# Reshaping a nanobody interface against a DUF3343 protein

The target is a small bacterial protein containing a DUF3343 domain. The site combines one face of a helix with neighbouring strands, offering hydrophobic side chains, positive charges and exposed backbone.

Target sequence: MMEELLAVFPTTHLTLTAERVFKDAGLHQRTIMKPRRISSDCGLAIRLDASQLKKARELVQTADCLPATFYQSASDGWRPILHLEVPVRGDC

Starting nanobody: QVQLVESGGGLVQAGGSLRLSCAASGRTFSLNAMGWFRQAPGKEREFVAVVLTNVDFTDYAHSVKGRFTISRDNAKNTVYLQMNSLKPEDTAVYYCAVTTSVDVYSRYDYWGQGTQVTVSS

Predicted complex (target, then binder):
């Protein structure tokens, strides 16, 4: 049974970049309105199958679509399960 | 309020295998991830492997991918690390760790005392 995930990014630009990257890689994905329980802001999020989490993580790292937070669907809403942060750069 | 007990370490020849176990007890219902880390003498502790508790997701450090397998038994709140094709470079103290956070590669709340793995050539 496939569970659903939601990929959330801080900006619309990052979300649309990630959408293109996921689509080009052939992931089953759908861009939706970000649920209010995740934030009060209007915005977009990307729905994915739970089986795709490993591939999605690799893709956002390679394409530098960071930071990203993944949520798992649950009976009482969405639960955060994985956060990927922007690497610290030591040079200018 | 989580206690972790590791077992399974020891001395093994290069190319050999070991299986580490880590049993968690206490307030385990809120754990998000369980992982293994290792620290060789004179080096910083490094990430080895992670498994998420509520979704089928595992990941590994590049240096162990293909040789090590993390698995879990949710009924026993136990995580395992199967280590195959061991190399002398794998010699380290191995630590089990658990976290409630989403920073599953680095931010761990509870740690075991460690178990020594020594791989001789």
């Amino acid at each position: 049974m496939m569970e659903e995930l939601l990929a959330v990014f801080p900006t619309t630009h990052l979300t649309l970049t990630a959408e293109r990257v996921f689509k080009d890689a052939g992931l089953h994905q759908r861009t939706i309105m970000k649920p209010r329980r995740i934030s009060s802001d209007c915005g977009l999020a990307i729905r994915l199958d739970a089986s795709q989490l490993k591939k999605a993580r690799e893709l956002v790292q390679t394409a530098d679509c960071l930071p990203a937070t993944f949520y798992q669907s649950a009976s009482d809403g969405w639960r955060p399960i994985l956060h990927l942060e922007v690497p610290v750069r030591g040079d200018c | 309020q989580v206690q972790l007990v590791e077992s399974g370490g020891g001395l093994v020849q290069a190319g050999g295998s070991l299986r580490l176990s880590c049993a968690a007890s206490g307030r385990t219902f809120s754990l998000n991830a369980m992982g293994w880390f290792r620290q060789a003498p004179g080096k910083e502790r490094e990430f080895v492997a992670v498994v998420l508790t509520n979704v089928d997701f595992t990941d590994y450090a590049h240096s162990v991918k293909g040789r090590f397998t993390i698995s879990r038994d949710n009924a026993k709140n136990t995580v395992y690390l199967q280590m195959n094709s061991l190399k002398p470079e794998d010699t380290a103290v191995y630590y089990c760790a658990v976290t409630t956070s989403v920073d599953v590669y680095s931010r761990y709340d509870y740690w075991g005392q460690g178990t020594q793995v020594t791989v001789s050539s």

Numbering is sequential along each chain, not by an antibody scheme. All structures and effects on binding here come from computation, not experiment.

Initially, the binder's CDR1 meets target Ile81, CDR2 reaches the helix around Leu53, Lys54 and Arg57, and CDR3 lies along the strand from Pro80 to His83. Each step modifies, and is compared with, the best design so far, called the template.

## Y105K

With Y105K, binding is expected to decrease sharply. The binder's Tyr105, in CDR3, hydrogen-bonds to target Arg57, whereas the lysine variant has no reliable docked structure. Losing the aromatic side chain may be the cost, so the template keeps tyrosine.

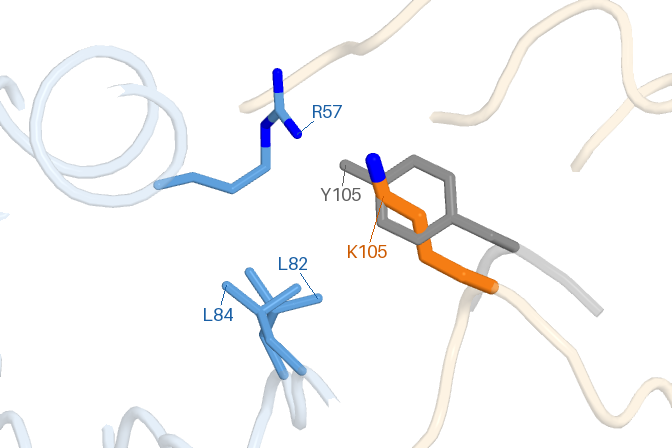
Y105K is overlaid on the earlier pose near target Arg57, Leu82 and Leu84, with the old side chain gray, the new one orange and target residues blue. Throughout, dashed lines are the polar contacts of just the one model drawn; the text counts only contacts that most of the models share.

## V55H/D103Q

Following V55H/D103Q, the modelled complex is far less stable. In the template, CDR2's Val55 rests against target Gln72 and Ile81, while CDR3's Asp103 only grazes His83. The variant cannot be placed confidently. Histidine may be too bulky, but the two replacements cannot be judged separately.

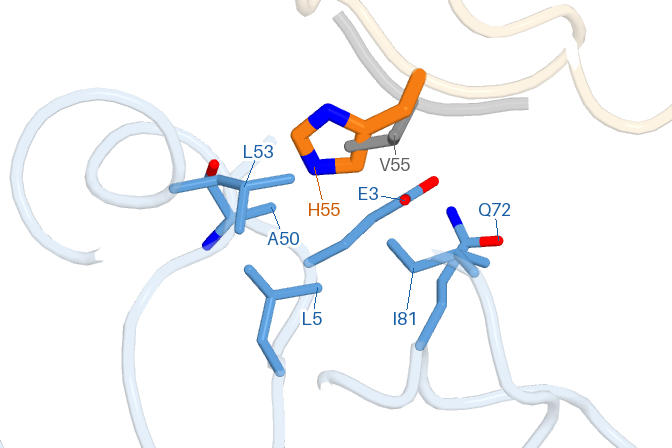
V55H is overlaid on the earlier pose near target Ala50, Leu53, Gln72 and Ile81.

## T53I/V102L

Assuming the binder acquires T53I/V102L, the complex is predicted to be much less stable. Its Thr53 has no lasting target contact, but Val102 nestles against target Pro80 through His83 and shares a backbone hydrogen bond with His83. No dependable pose emerges, perhaps because leucine is too long, although this pair alone cannot establish that.

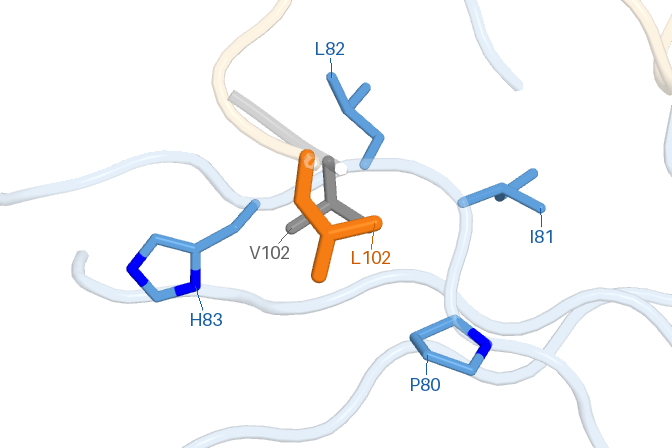
V102L is shown with target Pro80, Ile81, Leu82 and His83.

## V102E

Introducing V102E greatly lowers predicted affinity and leaves the binding mode uncertain. A long, charged side chain probably suits this close, largely nonpolar contact with the target strand poorly.

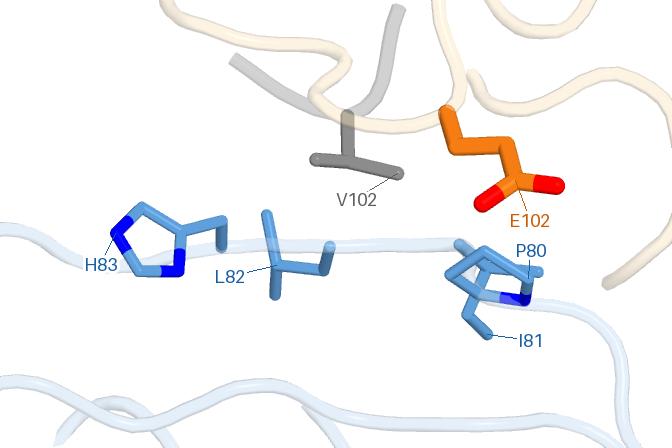
V102E is overlaid on the earlier pose beside target Pro80 through His83.

## N32G/N54D

Provided N32G/N54D is present, the binder's hold is expected to loosen greatly. CDR1's Asn32 lies against target Ile81 and hydrogen-bonds to its backbone, while CDR2's Asn54 touches Arg79 and bonds through its own backbone to Gln72. The variant has no convincing pose. Glycine removes a bonding side chain, but aspartate may share the blame.

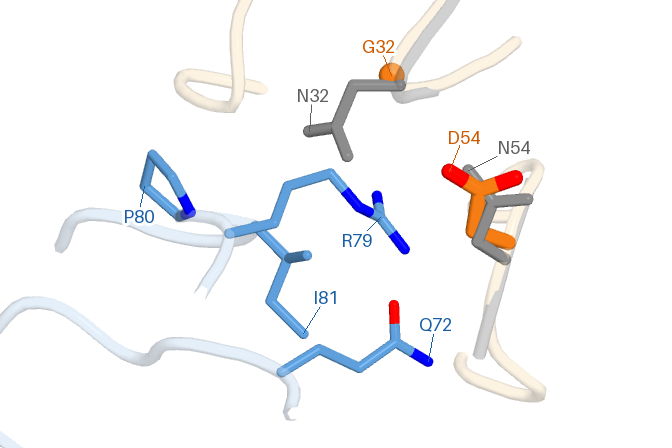
N32G/N54D is overlaid on the earlier pose near target Gln72, Arg79, Pro80 and Ile81.

## N54E/F57L

With N54E/F57L, expected binding falls steeply, again without a trustworthy structure. The binder's Phe57 normally spans target Leu53, Lys54, Arg57 and Leu82, and leucine may cover that patch less well. An acid at binder position 54 looks attractive beside target Arg79, yet neither pair containing one helps.

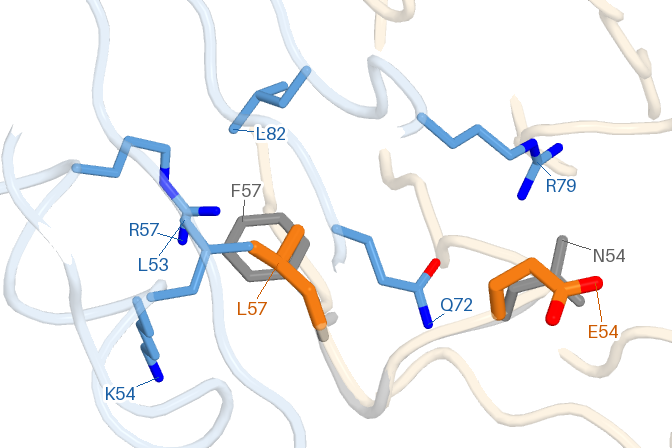
N54E/F57L is shown with target Leu53, Lys54, Arg57, Gln72, Arg79 and Leu82.

## D103V/V104F

Following D103V/V104F, the predicted complex is less stable. Unlike the aspartate, Val103 forms backbone hydrogen bonds with target Ile81 and His83 and touches Leu82. Phe104 meets His83 and Glu85, whereas Val104 lay on Leu82, which binder Tyr105 now contacts. Meanwhile, Val102 loses its backbone bond to His83. CDR3 appears to slip along the strand, and the new contacts seemingly fail to compensate. The starting design remains the template.

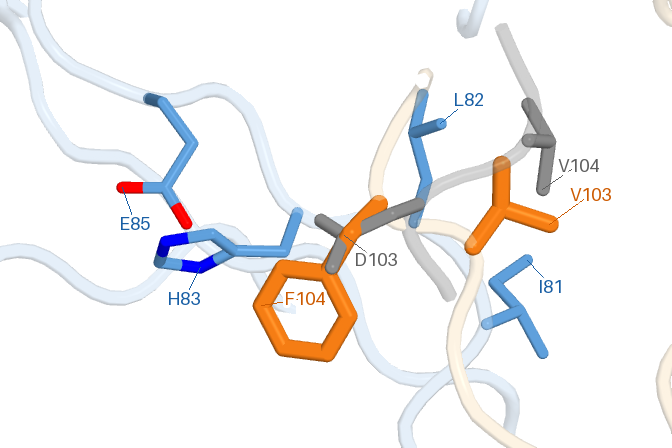
D103V/V104F is shown with target Ile81, Leu82, His83 and Glu85.

## V102P

If the binder acquires V102P, the complex is predicted to be more stable. Proline preserves valine's packing against target Pro80 through His83 and the backbone bond to His83, which must use proline's carbonyl because it has no amide hydrogen. Binder Val55 also gains contact with target Leu53. Compact and nonpolar like valine, proline may additionally stiffen the loop in a suitable shape. V102P enters the template.

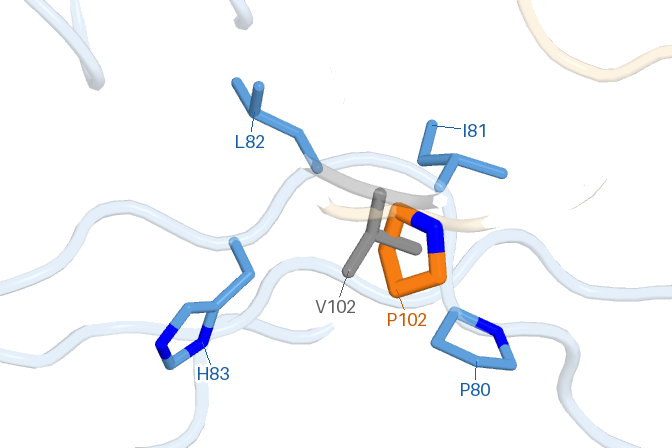
V102P is shown against target Pro80, Ile81, Leu82 and His83.

## N32M

Introducing N32M lowers computed affinity substantially. In this template, Asn32 hydrogen-bonds to target Arg79 as well as the Ile81 backbone. Methionine still touches Ile81 but makes neither bond, suggesting that packing cannot substitute for the amide.

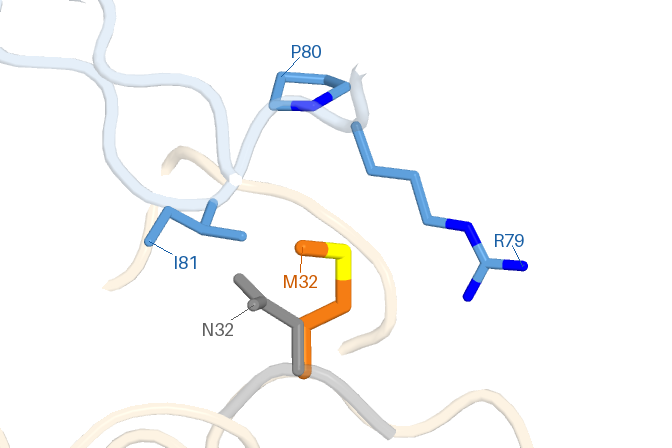
N32M is shown with target Arg79, Pro80 and Ile81.

## N54R/T58D

With N54R/T58D present, the binder's predicted hold tightens. Arg54 retains the backbone bond to target Gln72 and adds packing against Gln72 and Arg79, despite approaching Arg79's like charge. Where CDR2's Thr58 merely brushed target Lys54, Asp58 forms a salt bridge. Binder Val55 loses its Leu53 contact. Either replacement could drive the gain, and both join the template.

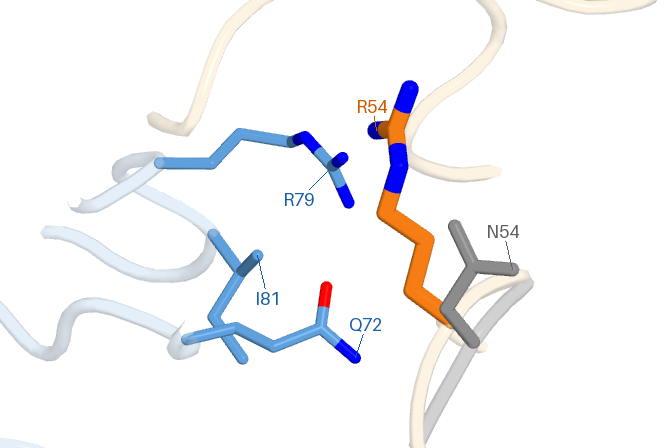
N54R is shown with target Gln72, Arg79 and Ile81.

## L52G/D58V

Once L52G/D58V is made, binding is expected to decrease markedly, and no pose is well supported. CDR2's Leu52 only skims target Leu53, Ile81 and Leu82, but may brace its loop. Valine cannot maintain Asp58's salt bridge to target Lys54. Either loss could matter.

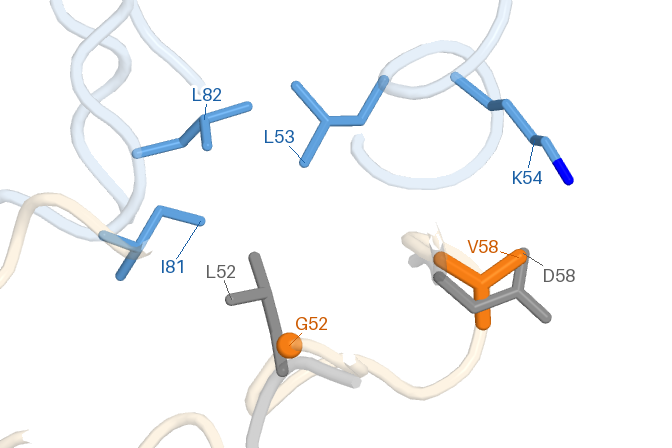
L52G/D58V is overlaid on the earlier pose near target Leu53, Lys54, Ile81 and Leu82.

## D59S

Following D59S, the modelled complex is much less stable and its arrangement unclear. CDR2's Asp59 forms a salt bridge with target Arg57, which short, neutral serine cannot reproduce. This single replacement suggests that the charge pair is an anchor.

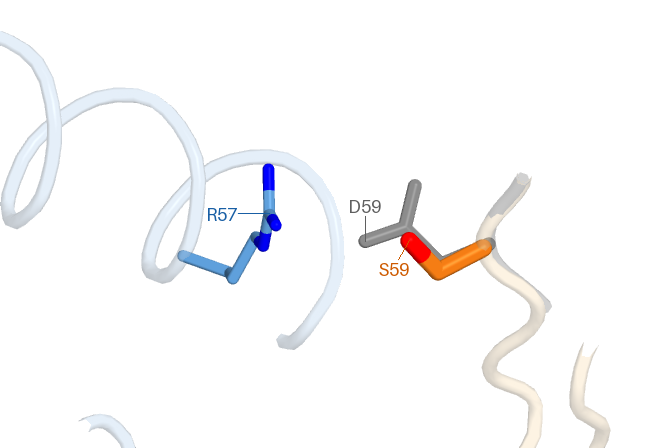
D59S is overlaid on the earlier pose beside target Arg57.

## V55N

Assuming the binder acquires V55N, the complex should gain predicted stability. Valine packs only against target Ile81 in this template. Asparagine keeps that contact, reaches Leu53, and hydrogen-bonds to Gln72 and the Ala50 backbone. Binder Leu52 also settles against Ile81, while Arg54 loses its packing with target Arg79. A small amide apparently satisfies polar groups here without histidine's bulk. V55N is carried forward.

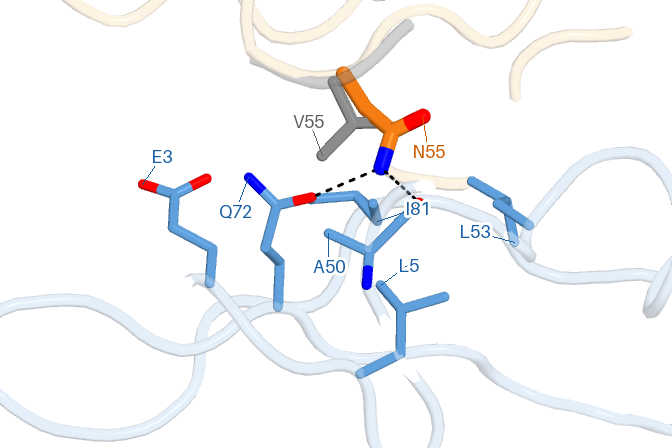
V55N is shown with target Ala50, Leu53, Gln72 and Ile81.

## L31F

Introducing L31F leaves predicted affinity about level. Neither side chain at this CDR1 position contacts the target consistently. The binder's framework Lys65 no longer sits near the like charge of target Arg57, but without evident benefit, and the template keeps leucine.

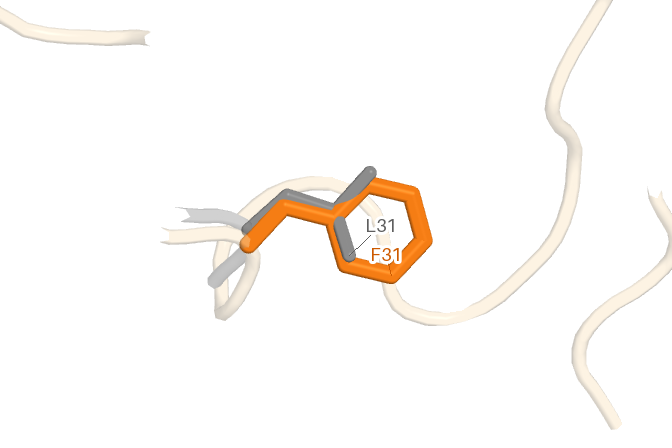
L31F is shown with no target residue close enough to draw.

## Y105L

Provided Y105L is present, the binder's hold is expected to loosen considerably, with no credible pose. Tyr105 now only brushes target Arg57, Leu82 and Leu84, so its contacts do not explain such a loss. Since lysine also fares badly, the ring may support CDR3's shape.

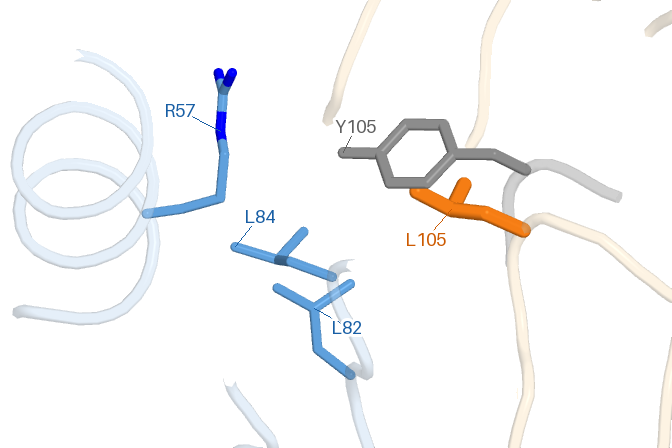
Y105L is overlaid on the earlier pose near target Arg57, Leu82 and Leu84.

## T53I

With T53I alone, expected binding stays roughly level, and the template is unchanged. Neither threonine nor isoleucine engages the target steadily. This points to V102L as the likely problem in the earlier pair, although that used a different template.

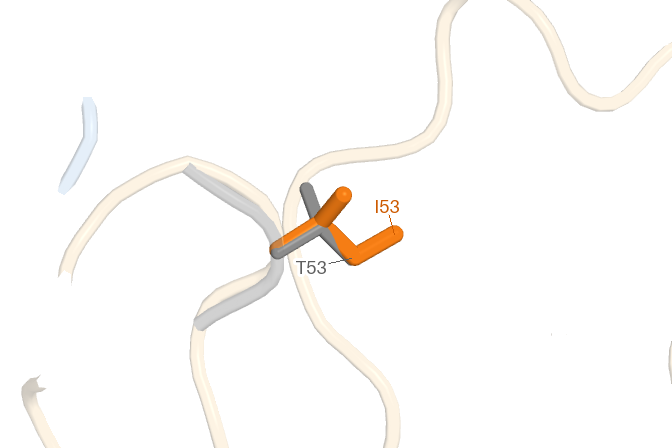
T53I is shown with no target residue within drawing range.

## N32K

Following N32K, the modelled complex is less stable, so asparagine stays. Lysine hydrogen-bonds to the target's Pro80 backbone but gives up Asn32's packing and hydrogen bond with Ile81. Binder Lys65 again loses its proximity to target Arg57. Every replacement tried at position 32 is consistent with a preference for asparagine's short amide.

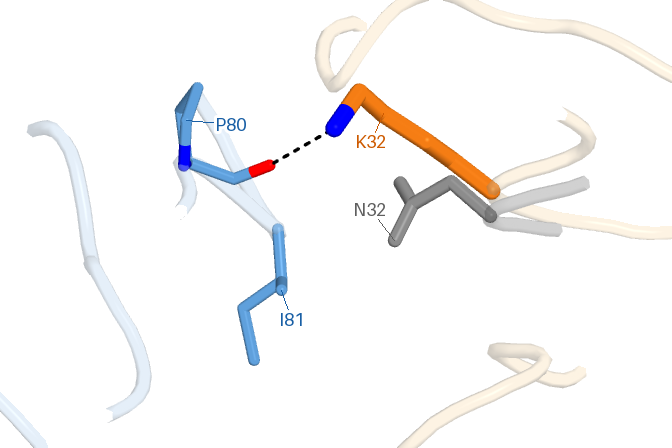
N32K is shown with target Pro80 and Ile81.

## What the target wants from a binder

The best design carries N54R/V55N/T58D/V102P. It is predicted to bind far better than the start, with a confidently modelled interface.

Final nanobody: QVQLVESGGGLVQAGGSLRLSCAASGRTFSLNAMGWFRQAPGKEREFVAVVLTRNDFDDYAHSVKGRFTISRDNAKNTVYLQMNSLKPEDTAVYYCAVTTSPDVYSRYDYWGQGTQVTVSS

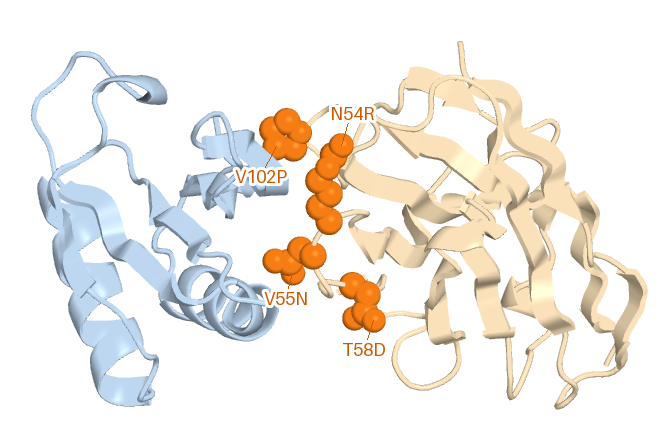
The final complex shows the target in pale blue, the binder in pale orange and side chains that differ from the start as orange spheres.

Along the target's Pro80 to His83 strand, the predictions favor a compact nonpolar residue at binder position 102, preferably proline, with its backbone bonded to His83. They also favor small amides: Asn32 for the target's Ile81 backbone, and Asn55 for Ala50 and Gln72.

On the helix, they favor binder Asp59 opposite target Arg57. Binder Phe57 over the hydrophobic patch, Asp58 opposite target Lys54, and Arg54 beside target Gln72 also belong to the preferred interface, though their individual contributions are not isolated.

The predictions argue against long or charged residues at binder position 102, shifting CDR3 along the strand, and replacing Asn32, Asp59 or even the lightly contacting Tyr105. Larger hydrophobic side chains at binder positions 31 and 53 appear tolerated but offer no computed gain.